# Minibinder mutations against an HTH luxR-type domain-containing protein

Target, an HTH luxR-type domain-containing protein: MTPTDLLASSAGLEWHQRLAALFLGAADADLPRRLEQALHELADHDTVIFHAYRGRGRPLVIHDNYPPHRREQGVDRYLSRIYLLDPFFQAIESGVDSGGHRLRDLAPDRFESSEYHAHYYRGLGLKDEVGLFARVAEDTVMVVSLGFSATAGSLTRRHLQALRHVTPVVAALLTQFWTWQHARFDDAMNEVEPVDAAFSTFGQGQLTRREQEIVRLLLAGHSTKSAARELGISDGTVKVHRKHLYQRLGVSSQAQLFRCFLDHVAVVSRQQYNQSG

Starting binder: MPISFFVIFKMLLYKFIRMLREAQKSGESISKVDIPIDEILRKALPARDGGGFSEEILDFLLD

Predicted complex (target, then binder):
Amino acid sequence: MTPTDLLASSAGLEWHQRLAALFLGAADADLPRRLEQALHELADHDTVIFHAYRGRGRPLVIHDNYPPHRREQGVDRYLSRIYLLDPFFQAIESGVDSGGHRLRDLAPDRFESSEYHAHYYRGLGLKDEVGLFARVAEDTVMVVSLGFSATAGSLTRRHLQALRHVTPVVAALLTQFWTWQHARFDDAMNEVEPVDAAFSTFGQGQLTRREQEIVRLLLAGHSTKSAARELGISDGTVKVHRKHLYQRLGVSSQAQLFRCFLDHVAVVSRQQYNQSG
Amino acid sequence: MPISFFVIFKMLLYKFIRMLREAQKSGESISKVDIPIDEILRKALPARDGGGFSEEILDFLLD
């Protein structure tokens, strides 16, 4: 089939009329809803959610079609902590910017045996999922996640291929949408989560800058040797800094260090709750 | 791929914050909110040579 044959067909006309309408409204706040409807016609999905990911922070929901009674299990649990196990999130961290991807293709060797599946995904009632990835800004990736249940019909090879082939246009639409609408979401996207604030502020006023760098690596699970490698210094230097930061914090064990950090998290969390509240 | 300690610890921190906020909403003392950090460290923190986690810890973190 030549490009001329494709474009001359009635399906080619209808699709390009739909794309033109989407682009004319690409700056509108309801573009995600209209894009969902267009994607539904390509593949009969059961669920959709548009996430925006920035750095390692909690993703923001831009749009979804979840009914209220399914939101706690399908949206709220995901956002609270489960997203850290999501193969889509992990793919963004490893450098996947744009493209259409089946969830099980990004997951470990057997997705159904994964911890993400066992502890979260199995309970959603989905048989398959496709993520349409778009880097909409230098620091921001959007993923349109399309879930397929037994009731909505199966994801066929042809449906997956169609979704993958339209991803460049979807990414262009999402980039236009983000260009005009990102301000509605920037405060939420730039909000420093209590966890991240706790890591960045721990030891302020007590520890030197070097000691703060070292304690952050220790709290992230680095050994003395691994922390030394990360900072480009000797193991002995790290051990000296660790001894000093333990003394300054008044802790004598790794367990006490982590408890000290949890106390700090509680303080930071209370401060942010009072400010938002 | 094994789940890193940092992911496990960040999941713990999110759960801890949720528990603190639930206590604040109900008027309970936040000092009563407890996390089995010693057990989690023992089972999930690599002994400076890398490691994994137990399924038991993940069940706790995701409830």

All structures were computed, and every binding outcome was inferred from them rather than measured.

## Binder helix 1 and the flanking contacts

For the binder carrying leucine in place of Ile17 and aspartate in place of Leu61, predicted association was strongly disfavored relative to the starting design. Ile17 had packed against the target's Pro194, Val265 and Ser269, and the Leu61 backbone had hydrogen-bonded to target Arg81. The mutant could not be placed reliably, leaving the cause unresolved.

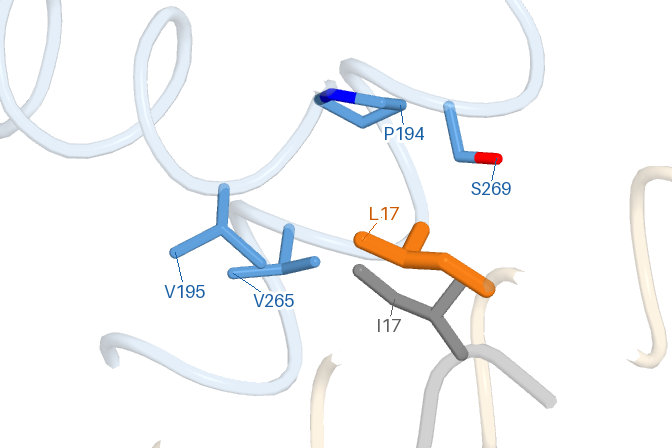
Leucine in place of Ile17 near target Pro194, Val265 and Ser269, with the old side chain gray, the new one orange and target residues blue. In every panel, a dashed line is a polar contact in that particular model; the description keeps to bonds found in a majority of the models.

With tyrosine in place of Phe9 and glutamate in place of Asp38, predicted affinity was severely compromised. Phe9 had rested among the target's Phe199, Phe258 and Phe261, while Asp38 formed a salt bridge with target Arg259. No dependable binding geometry emerged, but burying a hydroxyl among those rings may have been costly.

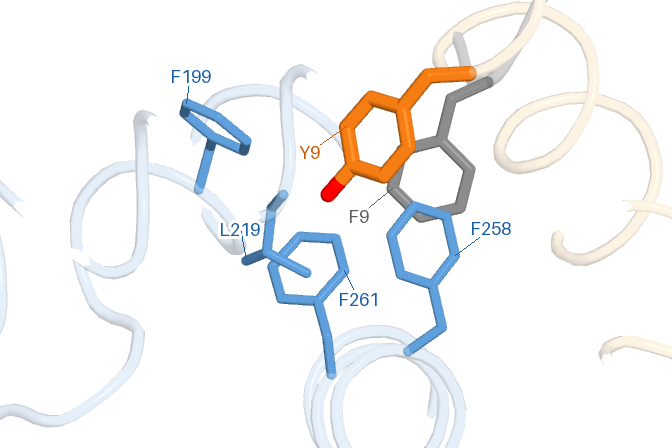
Tyrosine in place of Phe9, with target Phe199, Phe258 and Phe261.

Leucine in place of Phe16, phenylalanine in place of Leu20 and leucine in place of Arg48 left a much weaker binder in the prediction. Phe16 had covered the target's Leu262, Val265 and Ala266, Leu20 had also touched Ala266, and Arg48 had no steady partner. Moving the bulky ring along the helix may have spoiled the fit, although the modelled complex was too uncertain to tell.

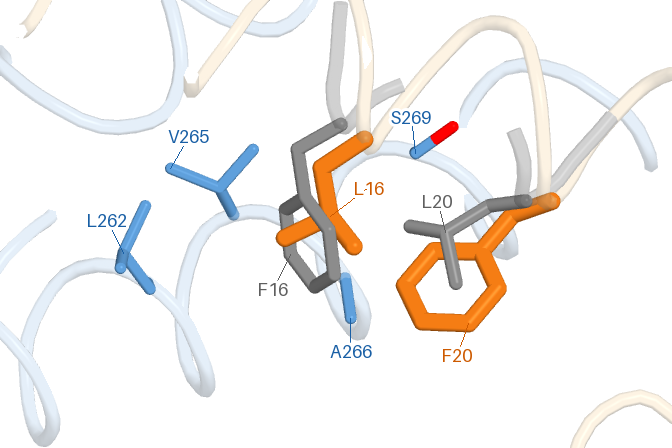
Leucine in place of Phe16 and phenylalanine in place of Leu20, with target Leu262, Val265 and Ala266.

With alanine in place of Val7 and methionine in place of Phe53, the target was expected to be bound less well than by the starting design. Ala7 still reached target Leu84, but Met53 lost the loop's packing against target Glu115, and binder Tyr14 stopped packing on target Tyr83. Either mutation could have thinned the interface.

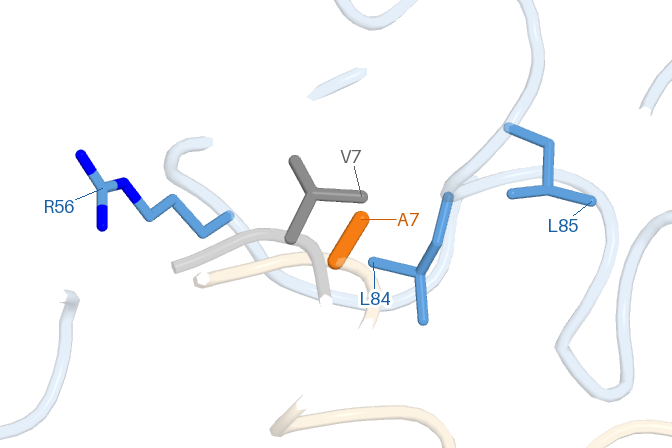
Alanine in place of Val7, with target Arg56, Leu84 and Leu85.

Tryptophan in place of Phe16 and glutamate in place of Asp38 left predicted binding about where it was, and neither was kept. Trp16 retained the packing on target Leu262 and Val265 and added a hydrogen bond to the Leu262 backbone. Glu38 traded its salt bridge for contact with target Ala255, while binder Asp34 took over the pairing with target Arg259. Glutamate's tolerance here pointed to Tyr9 as the likelier problem in the second step.

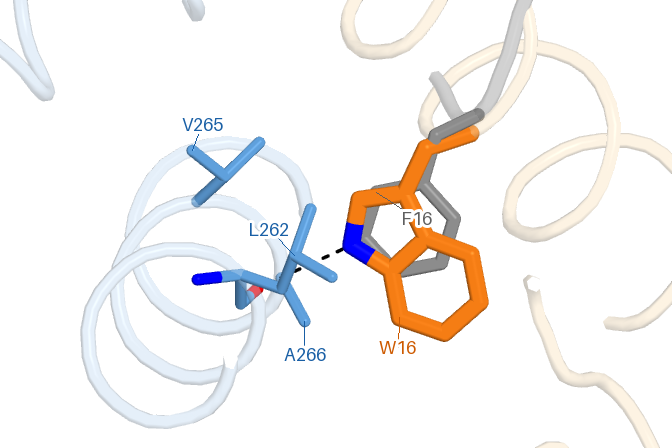
Tryptophan in place of Phe16, with target Leu262, Val265 and Ala266.

## The far end of helix 1 and the target's Arg81 region

For the binder carrying phenylalanine in place of Gln24 and serine in place of Glu55, predicted association was favored over the starting design. Gln24 had touched only the target's Tyr273, whereas Phe24 also lay against Ser269 and Arg270. Position 55 merely grazed the target before and after, and binder Phe16 lost contact with target Ala266. The ring's broader packing was the likelier benefit, though it was not tested alone. Both mutations were carried forward.

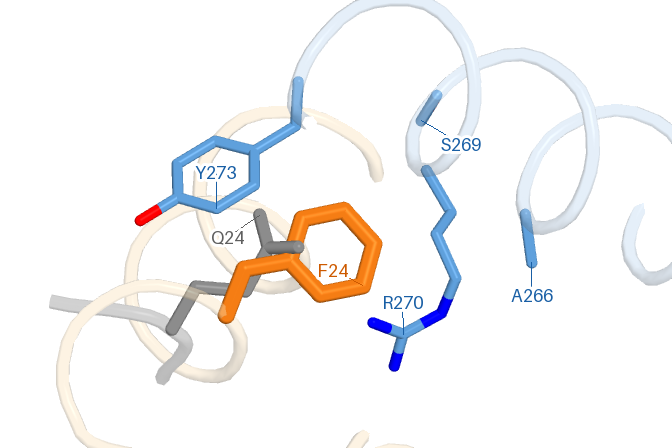
Phenylalanine in place of Gln24, with target Ser269, Arg270 and Tyr273.

With histidine in place of Tyr14, valine in place of Ile40 and valine in place of Ala44, predicted affinity improved over the best design so far. His14 kept the packing on target Arg81 and Val195 but gave up Arg58, Leu84 and the hydrogen-bonded Tyr83. Neither valine, both in helix 2, steadily touched the target. Binder Leu45 gained contact with target Gly221, and the binder's Leu62 backbone bonded to target Arg77, while binder Phe6 and Lys10 lost some contacts. These exchanges did not clearly explain the gain. All three mutations were carried forward.

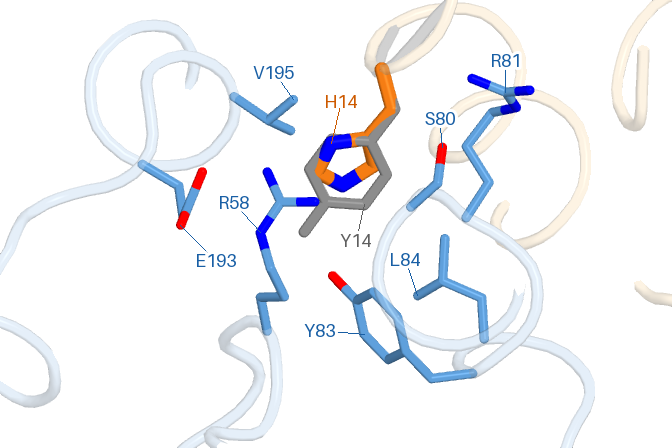
Histidine in place of Tyr14, with target Arg58, Arg81, Tyr83, Leu84 and Val195.

## Binder helix 3 and the target's His119 region

Proline in place of Ser4, serine in place of Lys25 and phenylalanine in place of Leu62 gave a binder predicted to be about as good as the best design so far. Positions 4 and 25 made little or no target contact. Phe62 kept the packing on target Ile82 and His119 and added Leu85, but lost the backbone bond to Arg77. Binder Ile35, Ile37 and Leu41 each shed some packing, perhaps offsetting the addition. None of the mutations was kept.

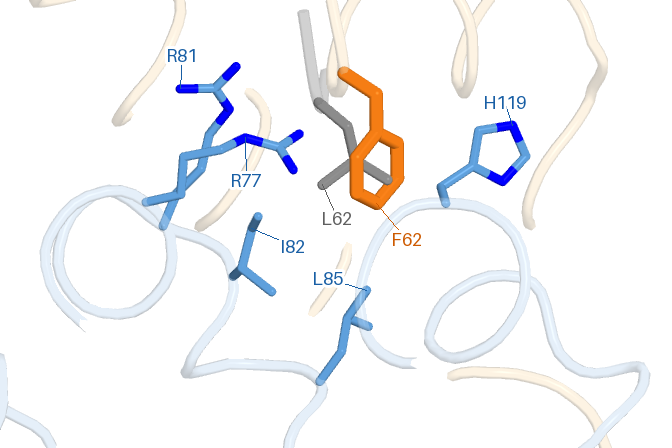
Phenylalanine in place of Leu62, with target Arg77, Ile82, Leu85 and His119.

With arginine in place of Lys10, valine in place of Ile17 and phenylalanine in place of Leu62, the target was expected to be bound about as well as by the best design so far, which was retained. Lys10 had sat near the like-charged target Arg56, whereas Arg10 formed a salt bridge with target Asp196. Phe62 extended to target Leu85 and Tyr120. Against these gains, the shorter Val17 kept target Pro194 but lost Val195 and Val265, and binder Asp59 lost its hydrogen bond to target His119.

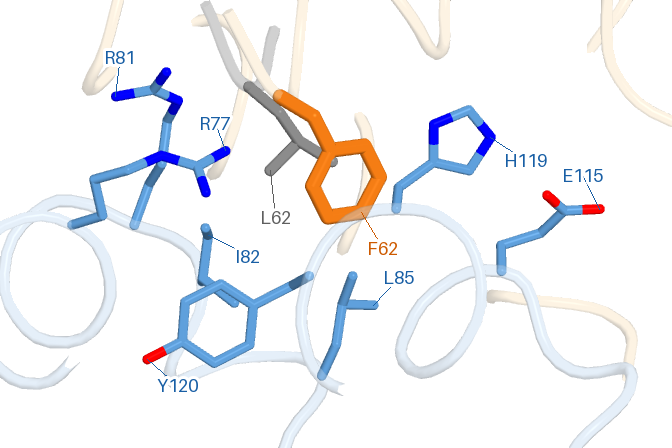
Phenylalanine in place of Leu62, with target Ile82, Leu85, His119 and Tyr120.

## The hydrophobic center of the interface

Leucine in place of Phe6 and tyrosine in place of Leu13 shifted predicted binding sharply for the worse. Leu6 kept target Ala220 but lost Phe199. Tyr13 added target Phe258 and Leu262 to leucine's partners and hydrogen-bonded to the backbone of target Leu219. However, binder Lys10 and Met11 came off target Leu84, and binder His14 came off target Val195. The larger ring may have wedged helix 1 out of position, although the lost Phe6 packing could also have been responsible.

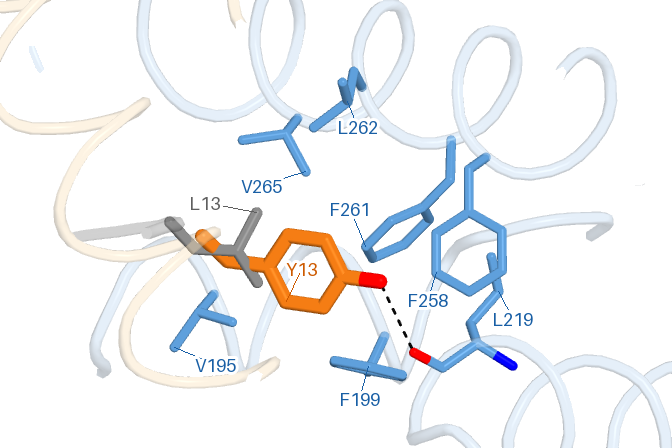
Tyrosine in place of Leu13, with target Val195, Phe199, Leu219, Phe258 and Phe261.

For the binder carrying histidine in place of Phe16 and tyrosine in place of Asp63, predicted association was strongly disfavored relative to the best design so far. His16 only brushed target Leu262 and Val265, where phenylalanine had packed, and position 63 remained marginal beside target Arg81. Together with the leucine and tryptophan variants, this suggested that position 16 needed a large, mostly nonpolar ring.

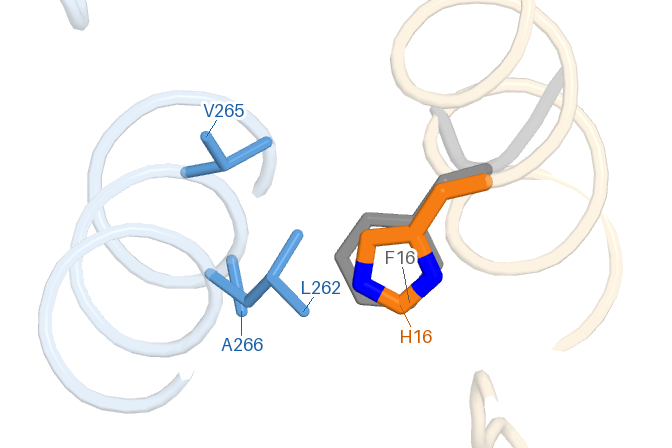
Histidine in place of Phe16, with target Leu262, Val265 and Ala266.

## Helix 2, the loops and the edges of the interface

With threonine in place of Val7, serine in place of Lys25 and histidine in place of Leu41, predicted affinity fell steeply. Thr7 still packed on target Leu84, and Ser25 stayed peripheral. His41 kept target Phe258 but lost Ala255, and binder Leu45 left target Gly221. A polar ring on this nonpolar patch may have unsettled helix 2, though Thr7 could have contributed.

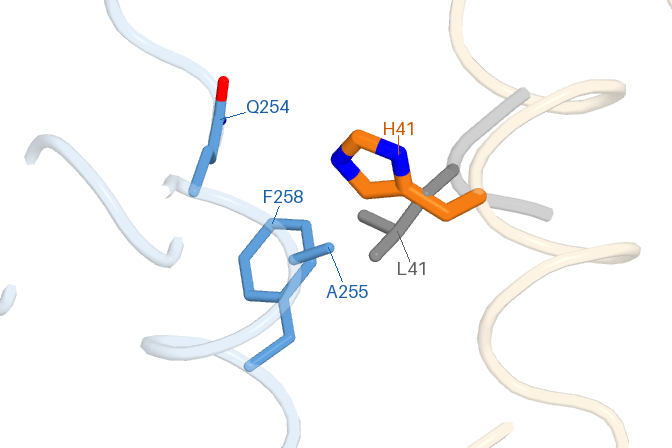
Histidine in place of Leu41, with target Gln254, Ala255 and Phe258.

Serine in place of Met1, valine in place of Ile17 and tryptophan in place of Arg48 left a weaker binder in the prediction. Position 1 hardly reached the target in either form, and Val17 again lost target Val195 and Val265. In the best design so far, Arg48 hydrogen-bonded to the backbone of target Gly221 and packed on Ser223, whereas Trp48 found no steady partner. Because Val17 had been tolerated in another combination, losing the arginine was the more plausible cause.

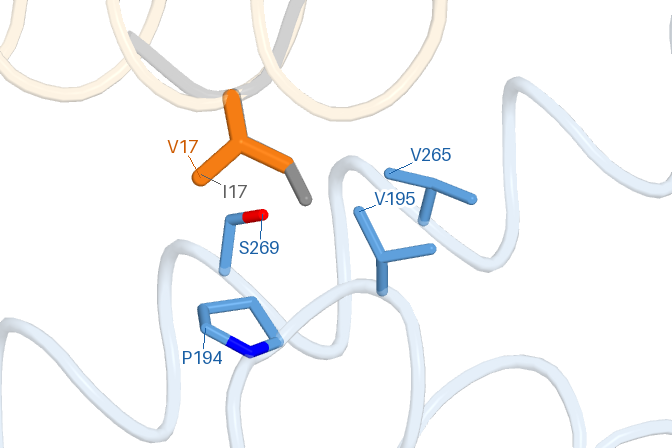
Valine in place of Ile17, with target Pro194, Val195 and Val265.

With arginine in place of Lys10 and phenylalanine in place of Leu62, the target was expected to be bound about as well as by the best design so far, and neither was adopted. Arg10 again paired with target Asp196, though it left Leu84. Phe62 again reached target Leu85 and Tyr120 as binder Asp59 lost its bond to target His119. The pair gave the same outcome with or without Val17, suggesting that shortening position 17 cost little.

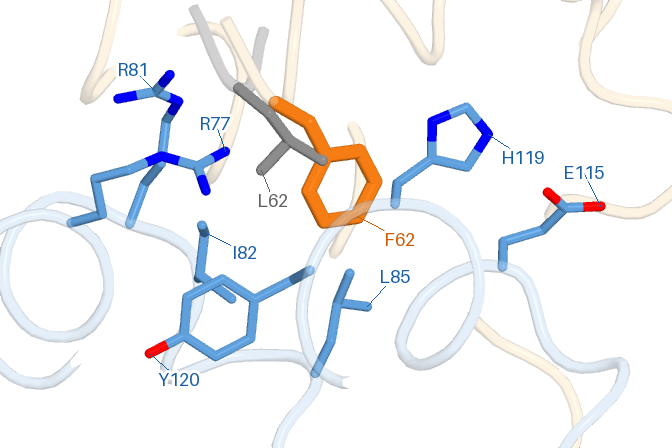
Phenylalanine in place of Leu62, with target Ile82, Leu85, His119 and Tyr120.

Serine in place of Lys25, histidine in place of Leu41 and tryptophan in place of Arg48 shifted predicted binding far in the unfavorable direction. His41 touched both target Ala255 and Phe258 this time, but binder Asp38 lost its salt bridge to target Arg259, and binder Leu45 again left target Gly221. Trp48 also forfeited the arginine's contacts. Both designs containing His41 fared very poorly while the peripheral Ser25 had been tolerated earlier, implicating the histidine without isolating it.

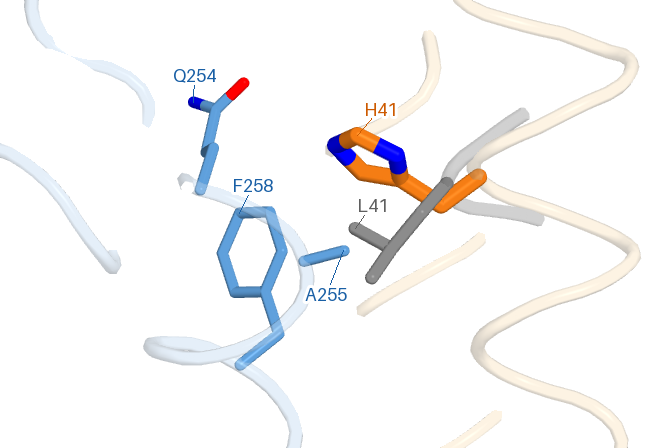
Histidine in place of Leu41, with target Gln254, Ala255 and Phe258.

## The resulting design and the target's preferences

The best design overall came from the seventh step and was predicted to bind better than the start, with a confidently modelled interface. It carried His14, Phe24, Val40, Val44 and Ser55.

Final binder: MPISFFVIFKMLLHKFIRMLREAFKSGESISKVDIPIDEVLRKVLPARDGGGFSSEILDFLLD

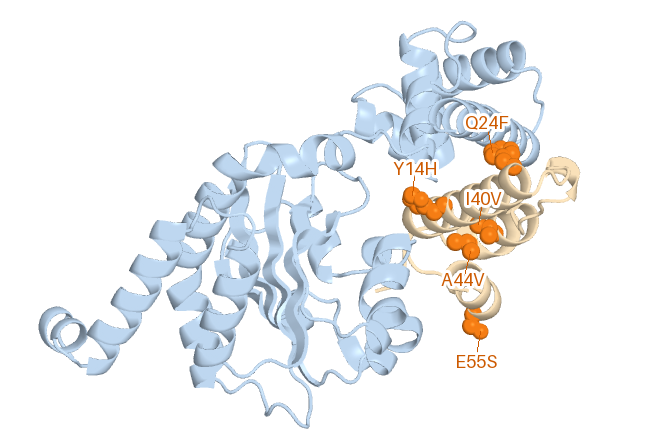
The whole final complex, with the target pale blue, the binder pale orange and side chains that differ from the start as orange spheres.

The predictions favored a nonpolar face on binder helix 1, with Phe5, Phe6, Phe9 and Leu13 covering the target surface around Phe199, Ala220, Phe258 and Phe261. Position 16 suited phenylalanine or tryptophan against target Leu262 and Val265, and position 17 accepted isoleucine or valine beside target Pro194. Phe24, reaching target Arg270 and Tyr273, and the compact His14 each arrived with a predicted gain, although neither was tested alone.

Outside that helix, the models favored keeping a nonpolar Leu41 on target Ala255 and Phe258, an acidic side chain near target Arg259, Arg48 at the backbone of target Gly221, and Phe53 against target Glu115. Position 62 accepted leucine or phenylalanine beside target Ile82 and His119.

The predictions argued most strongly against polar groups in the hydrophobic center, since every design with tyrosine at position 9 or 13, or histidine at 16 or 41, fared far worse, always alongside other mutations. They also gave no reason to add contacts for their own sake, as new packing or hydrogen bonds brought no predicted gain when neighboring contacts gave way.